# Fitting a nanobody to a HicB antitoxin

The starting design is a 119-residue nanobody that sits against a largely helical surface of its target, a HicB family antitoxin from a Psychrobacter type II toxin-antitoxin system. All structures and binding outcomes here are computed predictions, not measurements.

Target sequence: MSNLYPAKFEECFTEVEHSIGPDYHISDGFVVTFRDVPEANTQGDTFIEAAEMAQDALQTAMEFYDEDNKPRPKPSAAIHGDVMIDINSEVQSD

Starting binder: QVQLVESGGGLVQAGGSLRLSCAASGYTISSFNMGWYRQAPGKERELVAGINRYGGFTYYADSVKGRFTISRDNAKNTVYLQMNSLKPEDTAVYYCAARERYGGGYDYWGQGTQVTVSS

Predicted structure:
């Protein structure tokens, strides 16, 4: 069974009004979605944090599918721009 | 050391509502994925609902979707299960469970609270 799921990372921006010079945008983190597991949405303040949160959400979803005696959703083929998330890596917060 | 205590169970007529609470002590629930399970006599324990440690992901068994809502309140160190439109088939002992580490199974279980739904 494949352990890699394609994820779409979308960077979010907040507009900052600037009294000197033009307004600009600052990064407001990332939203991560999985087309194969649409309920496993997540976000994080940085790319790395968002990836960790997405892995946690994906792992949690798979565990609940198993505990509910349901087949896990199968990963679709990656498309250009996808980030592959591995459910078998242990999520650590030490 | 770590304890989970369920409350809010009881006898209710079909179509009624109950709200279960799972209060934790000896740790903060903010680092745990939480789940509600139930076990009817003569049946295996089954997953009812789950919520990840961050609160953004929830899971529901098909038999309870649209009727039950799991939530968590980390400030009160408590997880809830709002049960609406109850059916006799929902009669069971309901257990709260906490899992700290992915892939290791649930680490802690409560003692359970009885829910009985009469027709």
């Amino acid at each position: 069974m494949s352990n890699l799921y394609p994820a779409k990372f979308e960077e979010c921006f907040t507009e900052v009004e600037h009294s000197i010079g033009p307004d600009y945008h600052i990064s407001d983190g990332f939203v991560v979605t999985f087309r194969d597991v649409p309920e496993a949405n997540t976000q994080g303040d940085t790319f790395i944090e968002a990836a960790e949160m997405a892995q946690d959400a994906l792992q949690t979803a798979m565990e609940f599918y198993d505990e509910d005696n349901k087949p896990r959703p199968k990963p679709s083929a990656a498309i250009h721009g996808d980030v592959m998330i591995d459910i078998n890596s242990e999520v650590q917060s030490d | 050391q770590v304890q989970l205590v369920e409350s809010g169970g009881g006898l209710v007529q079909a179509g009624g509502s109950l709200r279960l609470s799972c209060a934790a002590s000896g740790y903060t629930i903010s680092s745990f994925n939480m789940g509600w399970y139930r076990q009817a006599p003569g049946k295996e324990r089954e997953l009812v609902a789950g919520i990840n440690r961050y609160g953004g992901f929830t899971y529901y068994a098909d038999s309870v979707k649209g009727r039950f809502t799991i939530s968590r309140d980390n400030a009160k160190n408590t997880v809830y299960l709002q049960m609406n439109s109850l059916k006799p088939e929902d009669t069971a002992v309901y257990y709260c469970a906490a899992r700290e580490r992915y892939g290791g199974g649930y680490d802690y279980w409560g003692q359970g609270t009885q829910v009985t739904v009469s027709s």

Numbering runs sequentially along each chain, not by an antibody scheme. In the binder's CDR2 loop, Arg53 forms a salt bridge with target Asp56, while Phe57 and Tyr59 lie against a patch around target Phe64. In CDR3, Arg99 pairs with target Glu63 and Glu67. The framework joins in through Tyr37, Leu47 and Asp62.

## Trial 1: N52F, Y54F, Y102F

Q: In the model, do N52F, Y54F and Y102F together tighten or loosen the complex?

A: They loosen it greatly, leaving no reliable pose. Originally, binder Asn52 rests on target Thr60, Tyr54 on target Met53 and Asp56, and Tyr102 on target Gln59 and Glu63. Each substitution removes a polar group beside a fairly polar surface, but this trial cannot separate their effects.

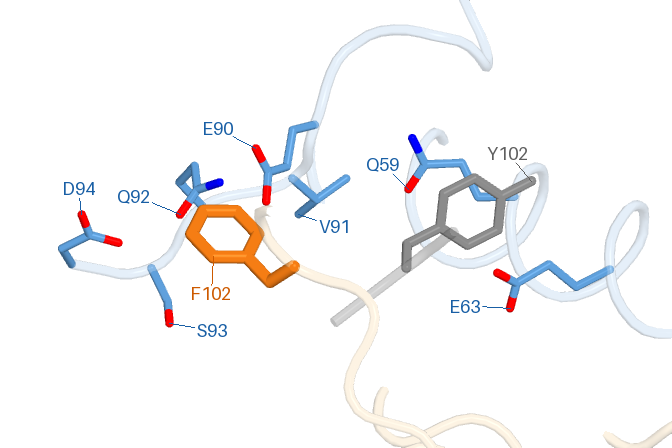
Y102F overlaid on the earlier pose near target Gln59 and Glu63, with the old side chain gray, the new one orange and target residues blue. Dashes in these pictures mark polar contacts in a single prediction; some don't hold up in repeat predictions, and the text doesn't count them.

## Trial 2: F57L

Q: Is F57L worth making?

A: Probably not here; binding is predicted to fall sharply. Binder Phe57 covers target Glu39, Thr60, Ala61 and Phe64, and the variant finds no convincing placement. Leucine is hydrophobic too, but may fit the patch less well in this particular sequence.

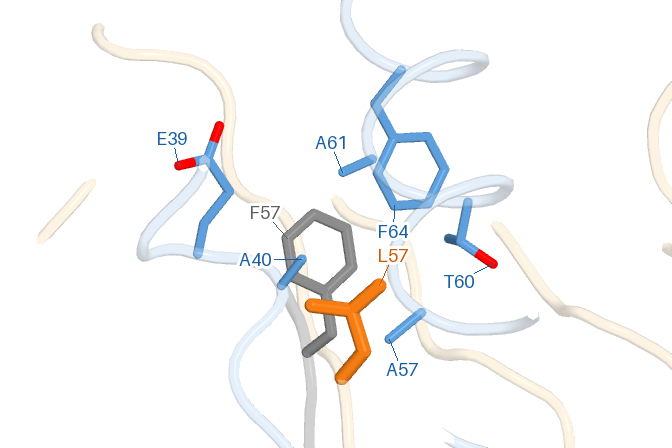
F57L among target Glu39, Thr60, Ala61 and Phe64.

## Trial 3: Y102L

Q: What is the predicted outcome of Y102L?

A: Essentially unchanged binding, so the parent sequence, the best design so far, stays. Leucine leans on target Gln59 and Glu63 as tyrosine does, suggesting that these contacts need no aromatic ring.

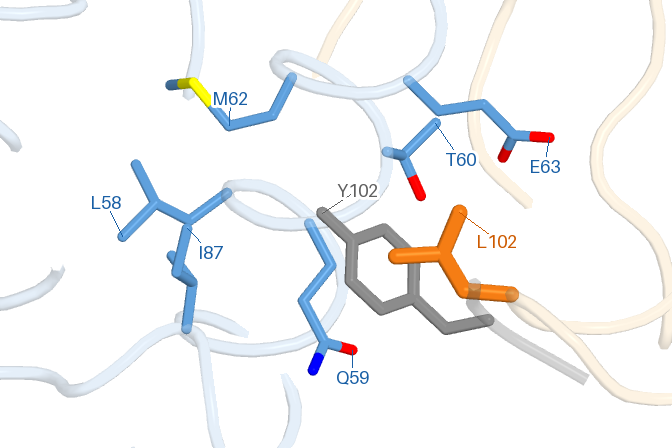
Y102L beside target Gln59, Thr60 and Glu63.

## Trial 4: Y102N

Q: Relative to the parent sequence, is Y102N a tighter or looser binder?

A: Neither; predicted affinity is about equal, and Tyr102 stays. The short, polar asparagine gives up target Gln59 and Glu63 without finding a lasting partner, so that packing apparently contributes little.

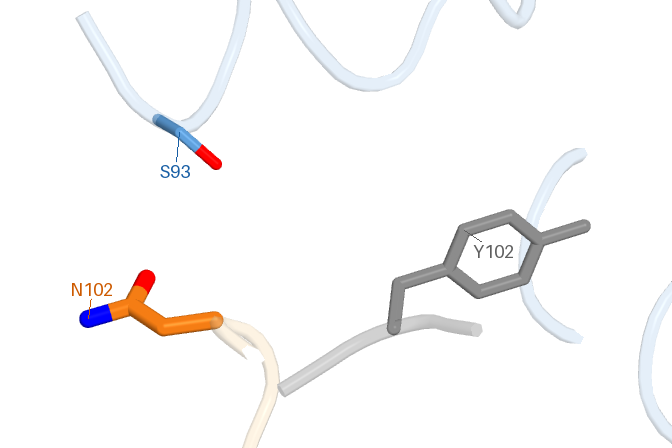
Y102N near target Ser93, with the old binder overlaid on the new pose.

## Trial 5: N33S

Q: Does N33S weaken or strengthen the binder's grip?

A: It strengthens the predicted grip and joins the parent sequence. Binder Asn33, in CDR1, hydrogen-bonds to target Thr60, whereas the smaller serine has no stable contact. Binder Phe57 also loses its packing against target Phe64. These losses do not explain the gain.

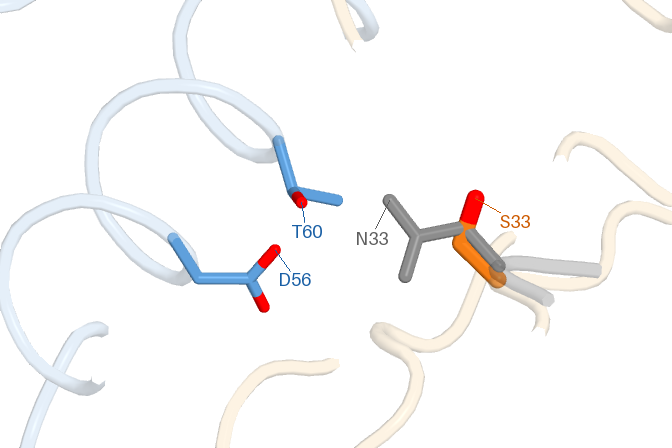
N33S near target Asp56 and Thr60.

## Trial 6: G56S

Q: Does G56S give better affinity than the parent sequence has?

A: Yes, predicted affinity improves, and G56S is carried forward. Binder Gly56, in CDR2, only grazes target Glu39 and Asn41. Serine extends that light contact to target Thr42 and Ala57. Its small polar side chain may fill a little space or steady the loop, since serine is less flexible than glycine.

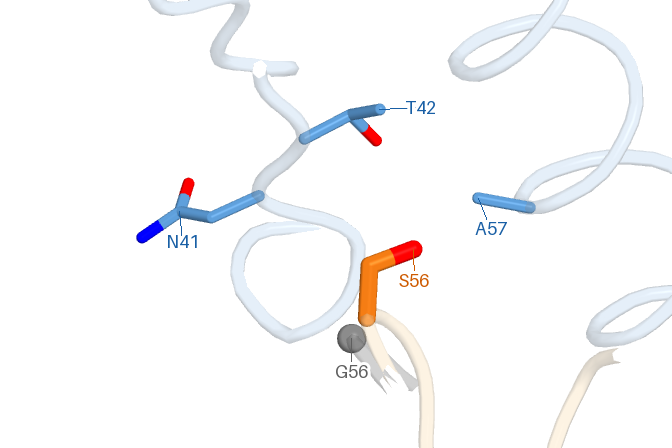
G56S beside target Asn41, Thr42 and Ala57.

## Trial 7: Y102L

Q: With both serines in place, does Y102L tighten or loosen the complex?

A: Neither; the modelled complex is about as tight, and the substitution is set aside. Leucine again takes over tyrosine's contacts with target Gln59 and Glu63, suggesting that either side chain serves.

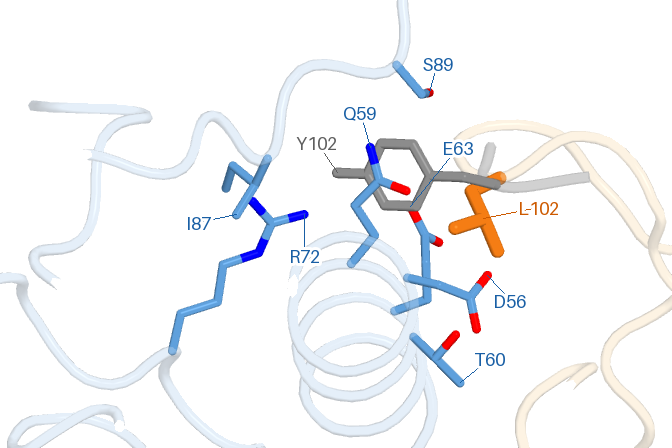
Y102L with target Asp56, Gln59, Thr60 and Glu63.

## Trial 8: Y54R

Q: Would Y54R be worthwhile?

A: Probably not; binding is predicted to fall, so Tyr54 stays. Its ring lies against target Met53 and Asp56. Arginine keeps the methionine contact but trades the aspartate for a salt bridge with target Glu49, while binder Ser56 gains a hydrogen bond to target Thr42. The new polar links apparently cannot make up for the ring's packing.

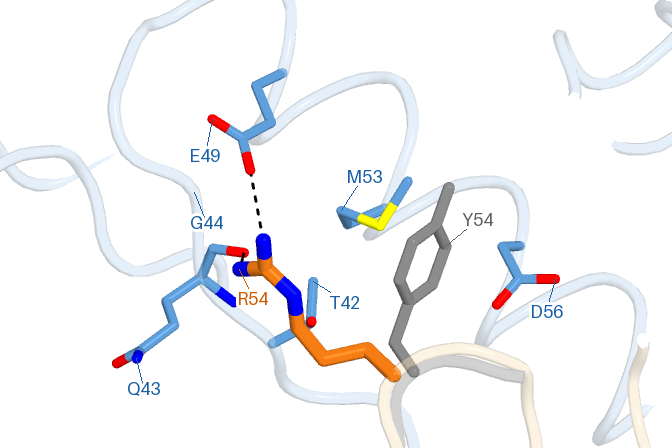
Y54R near target Thr42, Glu49, Met53 and Asp56.

## Trial 9: G50S

Q: How does binding respond to G50S?

A: Predicted binding is badly impaired, and glycine is retained. Binder Gly50 just brushes target Phe64, and the serine variant has no dependable pose. There may be no room for a side chain, or a hydroxyl may be poorly suited to sit beside that hydrophobic ring.

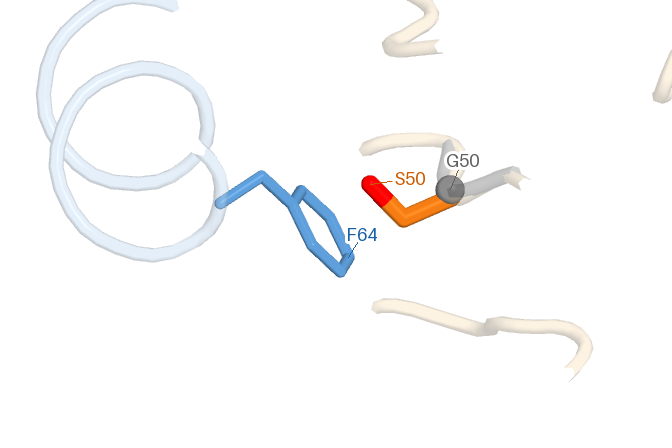
G50S overlaid on the earlier pose beside target Phe64.

## Trial 10: Y106W

Q: Does the Y106W variant bind more tightly or more loosely than the parent sequence?

A: Neither; computed affinity roughly matches, so Tyr106 remains. This CDR3 tyrosine rests on target Glu67, while the larger tryptophan rests on target Phe64 instead. The exchange seems to be an even one.

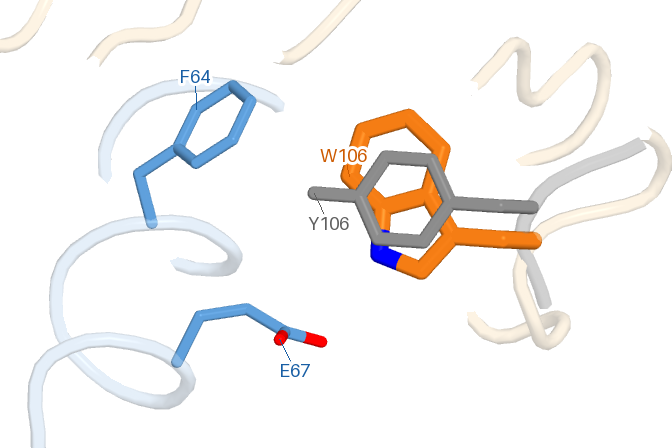
Y106W with target Phe64 and Glu67.

## Trial 11: Y54R, F57W, R101Y

Q: Do Y54R, F57W and R101Y weaken or strengthen the grip?

A: They greatly weaken the predicted grip and are dropped. In the parent sequence, Tyr54 meets target Met53 and Asp56, Phe57 nestles among target Glu39, Ala40, Ala57, Thr60 and Ala61, and Arg101 skims target Glu63. The variant cannot be placed with confidence. Y54R already hurts alone, and tryptophan may crowd its site, though neither F57W nor R101Y is tested separately.

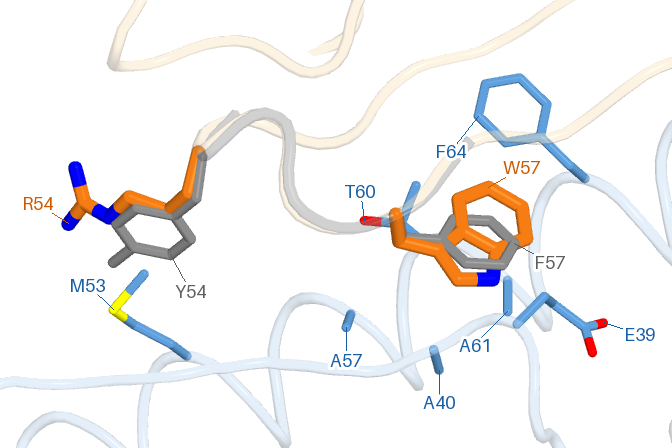
F57W and Y54R overlaid on the earlier pose near target Met53, Ala57, Thr60 and Phe64.

## Trial 12: F57L, R101K, Y102L

Q: Do F57L, R101K and Y102L give better affinity than the parent sequence has?

A: Yes, predicted affinity is better, and all three are carried forward. Binder Leu57 lets go of target Ala40 but reaches target Phe64, a good hydrophobic partner. Binder Leu102 adds target Thr60 to the tyrosine's contacts. Binder Lys101 loses arginine's faint touch on target Glu63, and binder Arg99 stops packing against that glutamate, though their salt bridge remains.

No single substitution earns the credit. F57L is very damaging in the starting design, so its effect appears to depend on the surrounding sequence.

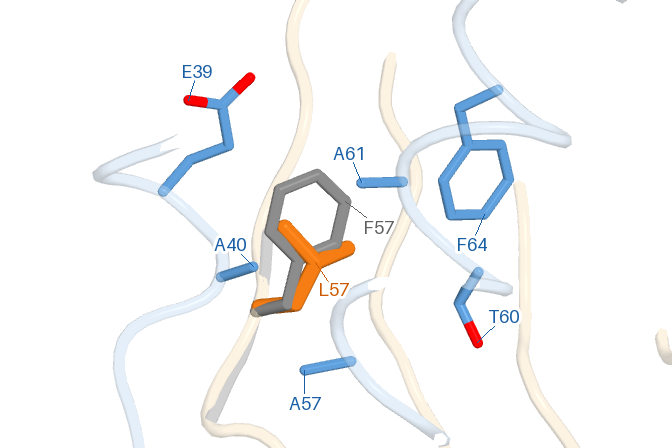
F57L among target Glu39, Ala57, Thr60, Ala61 and Phe64.

## Trial 13: R53F, L102F, G103F

Q: In the model, do R53F, L102F and G103F tighten or loosen the complex?

A: They loosen it severely, with no trustworthy pose, and are discarded. Phenylalanine cannot reproduce binder Arg53's salt bridge to target Asp56. The other rings replace Leu102, which touches target Gln59, Thr60 and Glu63, and Gly103, whose backbone hydrogen-bonds to that same glutamate. Lost charge, added bulk or both could be responsible.

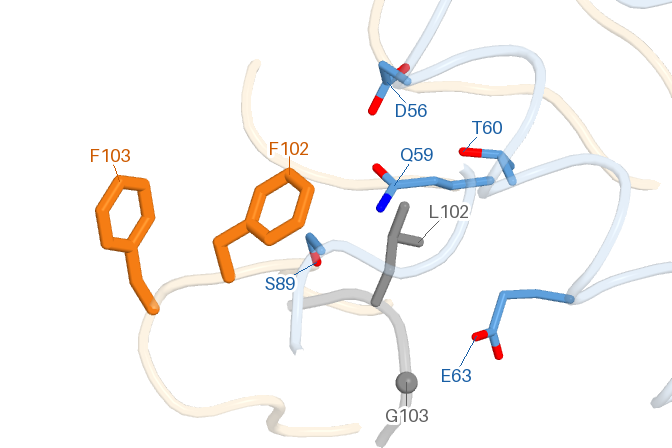
L102F and G103F overlaid on the earlier pose near target Gln59, Thr60 and Glu63.

## Trial 14: L102N

Q: Is L102N worth adopting?

A: Not for binding; little change is expected, and leucine stays. Asparagine leaves target Gln59, Thr60 and Glu63 and only just reaches target Glu90. Binder Lys101 gains a hydrogen bond to target Gln55, which might compensate, although position 102 has tolerated asparagine before.

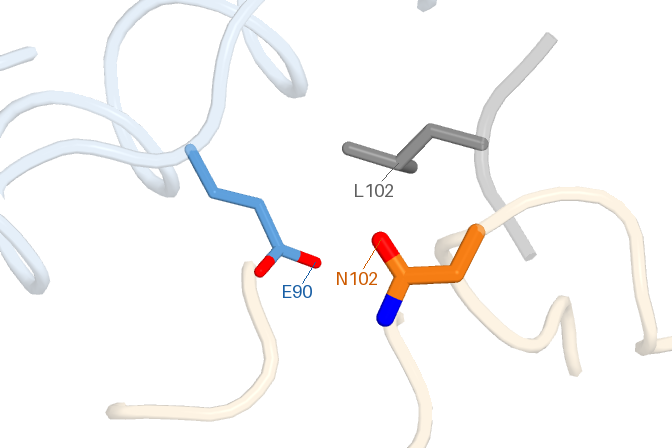
L102N near target Glu90, with the old binder overlaid on the new pose.

## Trial 15: N52F

Q: What does N52F alone do to binding?

A: Predicted binding is heavily impaired, so Asn52 stays. Its amide hydrogen-bonds to target Asp56 while the residue rests against target Thr60. With phenylalanine, no clear pose emerges. The ring cannot supply that hydrogen bond and may also be too large.

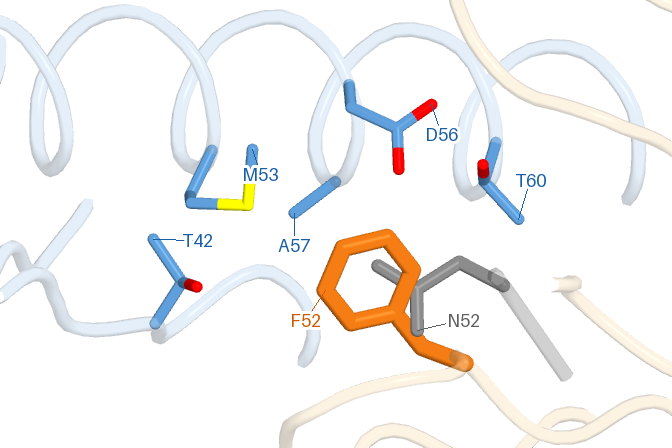
N52F among target Met53, Asp56, Ala57 and Thr60.

## Trial 16: Y54V, T58K, L102N

Q: Compared with the parent sequence, do Y54V, T58K and L102N make a tighter or looser binder?

A: A looser one, by prediction, and none is kept. Binder Val54 holds target Met53 but loses target Asp56. Binder Lys58 grazes target Glu39 as threonine does, and Asn102 again swaps leucine's packing for a faint touch on target Glu90. Since L102N alone is neutral, the missing ring at binder position 54 is a plausible cause, though T58K may contribute.

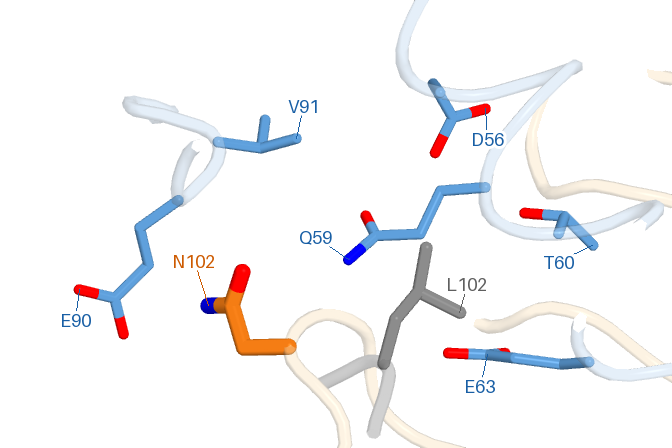
L102N with target Gln59, Thr60, Glu63 and Glu90.

## Trial 17: N52T

Q: Does N52T improve on the affinity of the parent sequence?

A: No, predicted affinity is far poorer, and Asn52 is retained. The variant has no settled pose. Threonine is small and polar, but branches close to the backbone and probably cannot meet target Asp56 and Thr60 as asparagine does. Together with N52F, this suggests that the amide's reach and geometry matter.

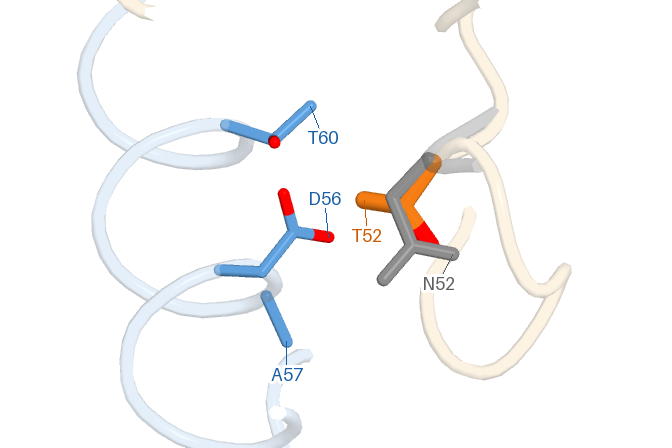
N52T overlaid on the earlier pose near target Asp56, Ala57 and Thr60.

## The final design

The best design carries N33S, G56S, F57L, R101K and Y102L. It is predicted to bind far better than the start, with moderate confidence in the modelled interface.

Final binder: QVQLVESGGGLVQAGGSLRLSCAASGYTISSFSMGWYRQAPGKERELVAGINRYGSLTYYADSVKGRFTISRDNAKNTVYLQMNSLKPEDTAVYYCAAREKLGGGYDYWGQGTQVTVSS

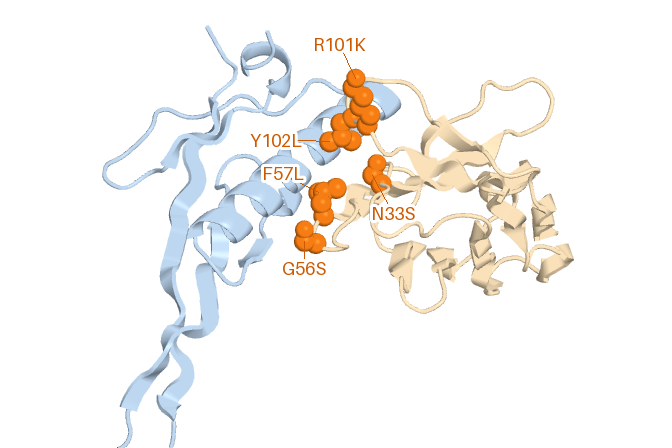
The final complex, with the target pale blue, the binder pale orange and side chains that differ from the start as orange spheres.

## What this target wants

The predictions favor a binder that meets the target's acidic helical face with well-placed donors and positive charges. Binder Asn52 and Arg53 engage target Asp56, while an aromatic Tyr54 spans that aspartate and target Met53. Binder Arg99 pairs with target Glu63 and Glu67, supported by hydrogen bonds from the binder's Gly103 backbone and Tyr37.

Around target Phe64, the favored design offers hydrophobic surface from Leu47, Tyr59 and Leu57, although leucine at 57 succeeds only alongside other substitutions. Small serines are preferred at binder positions 33 and 56. Position 102 accepts tyrosine, leucine or asparagine, and position 106 accepts tyrosine or tryptophan.

The predictions argue against replacing binder Asn52, adding a side chain at Gly50, or trading Tyr54's ring for a salt bridge. Combinations that introduce several new aromatic side chains also fare badly, so close fit seems to matter more here than extra bulk.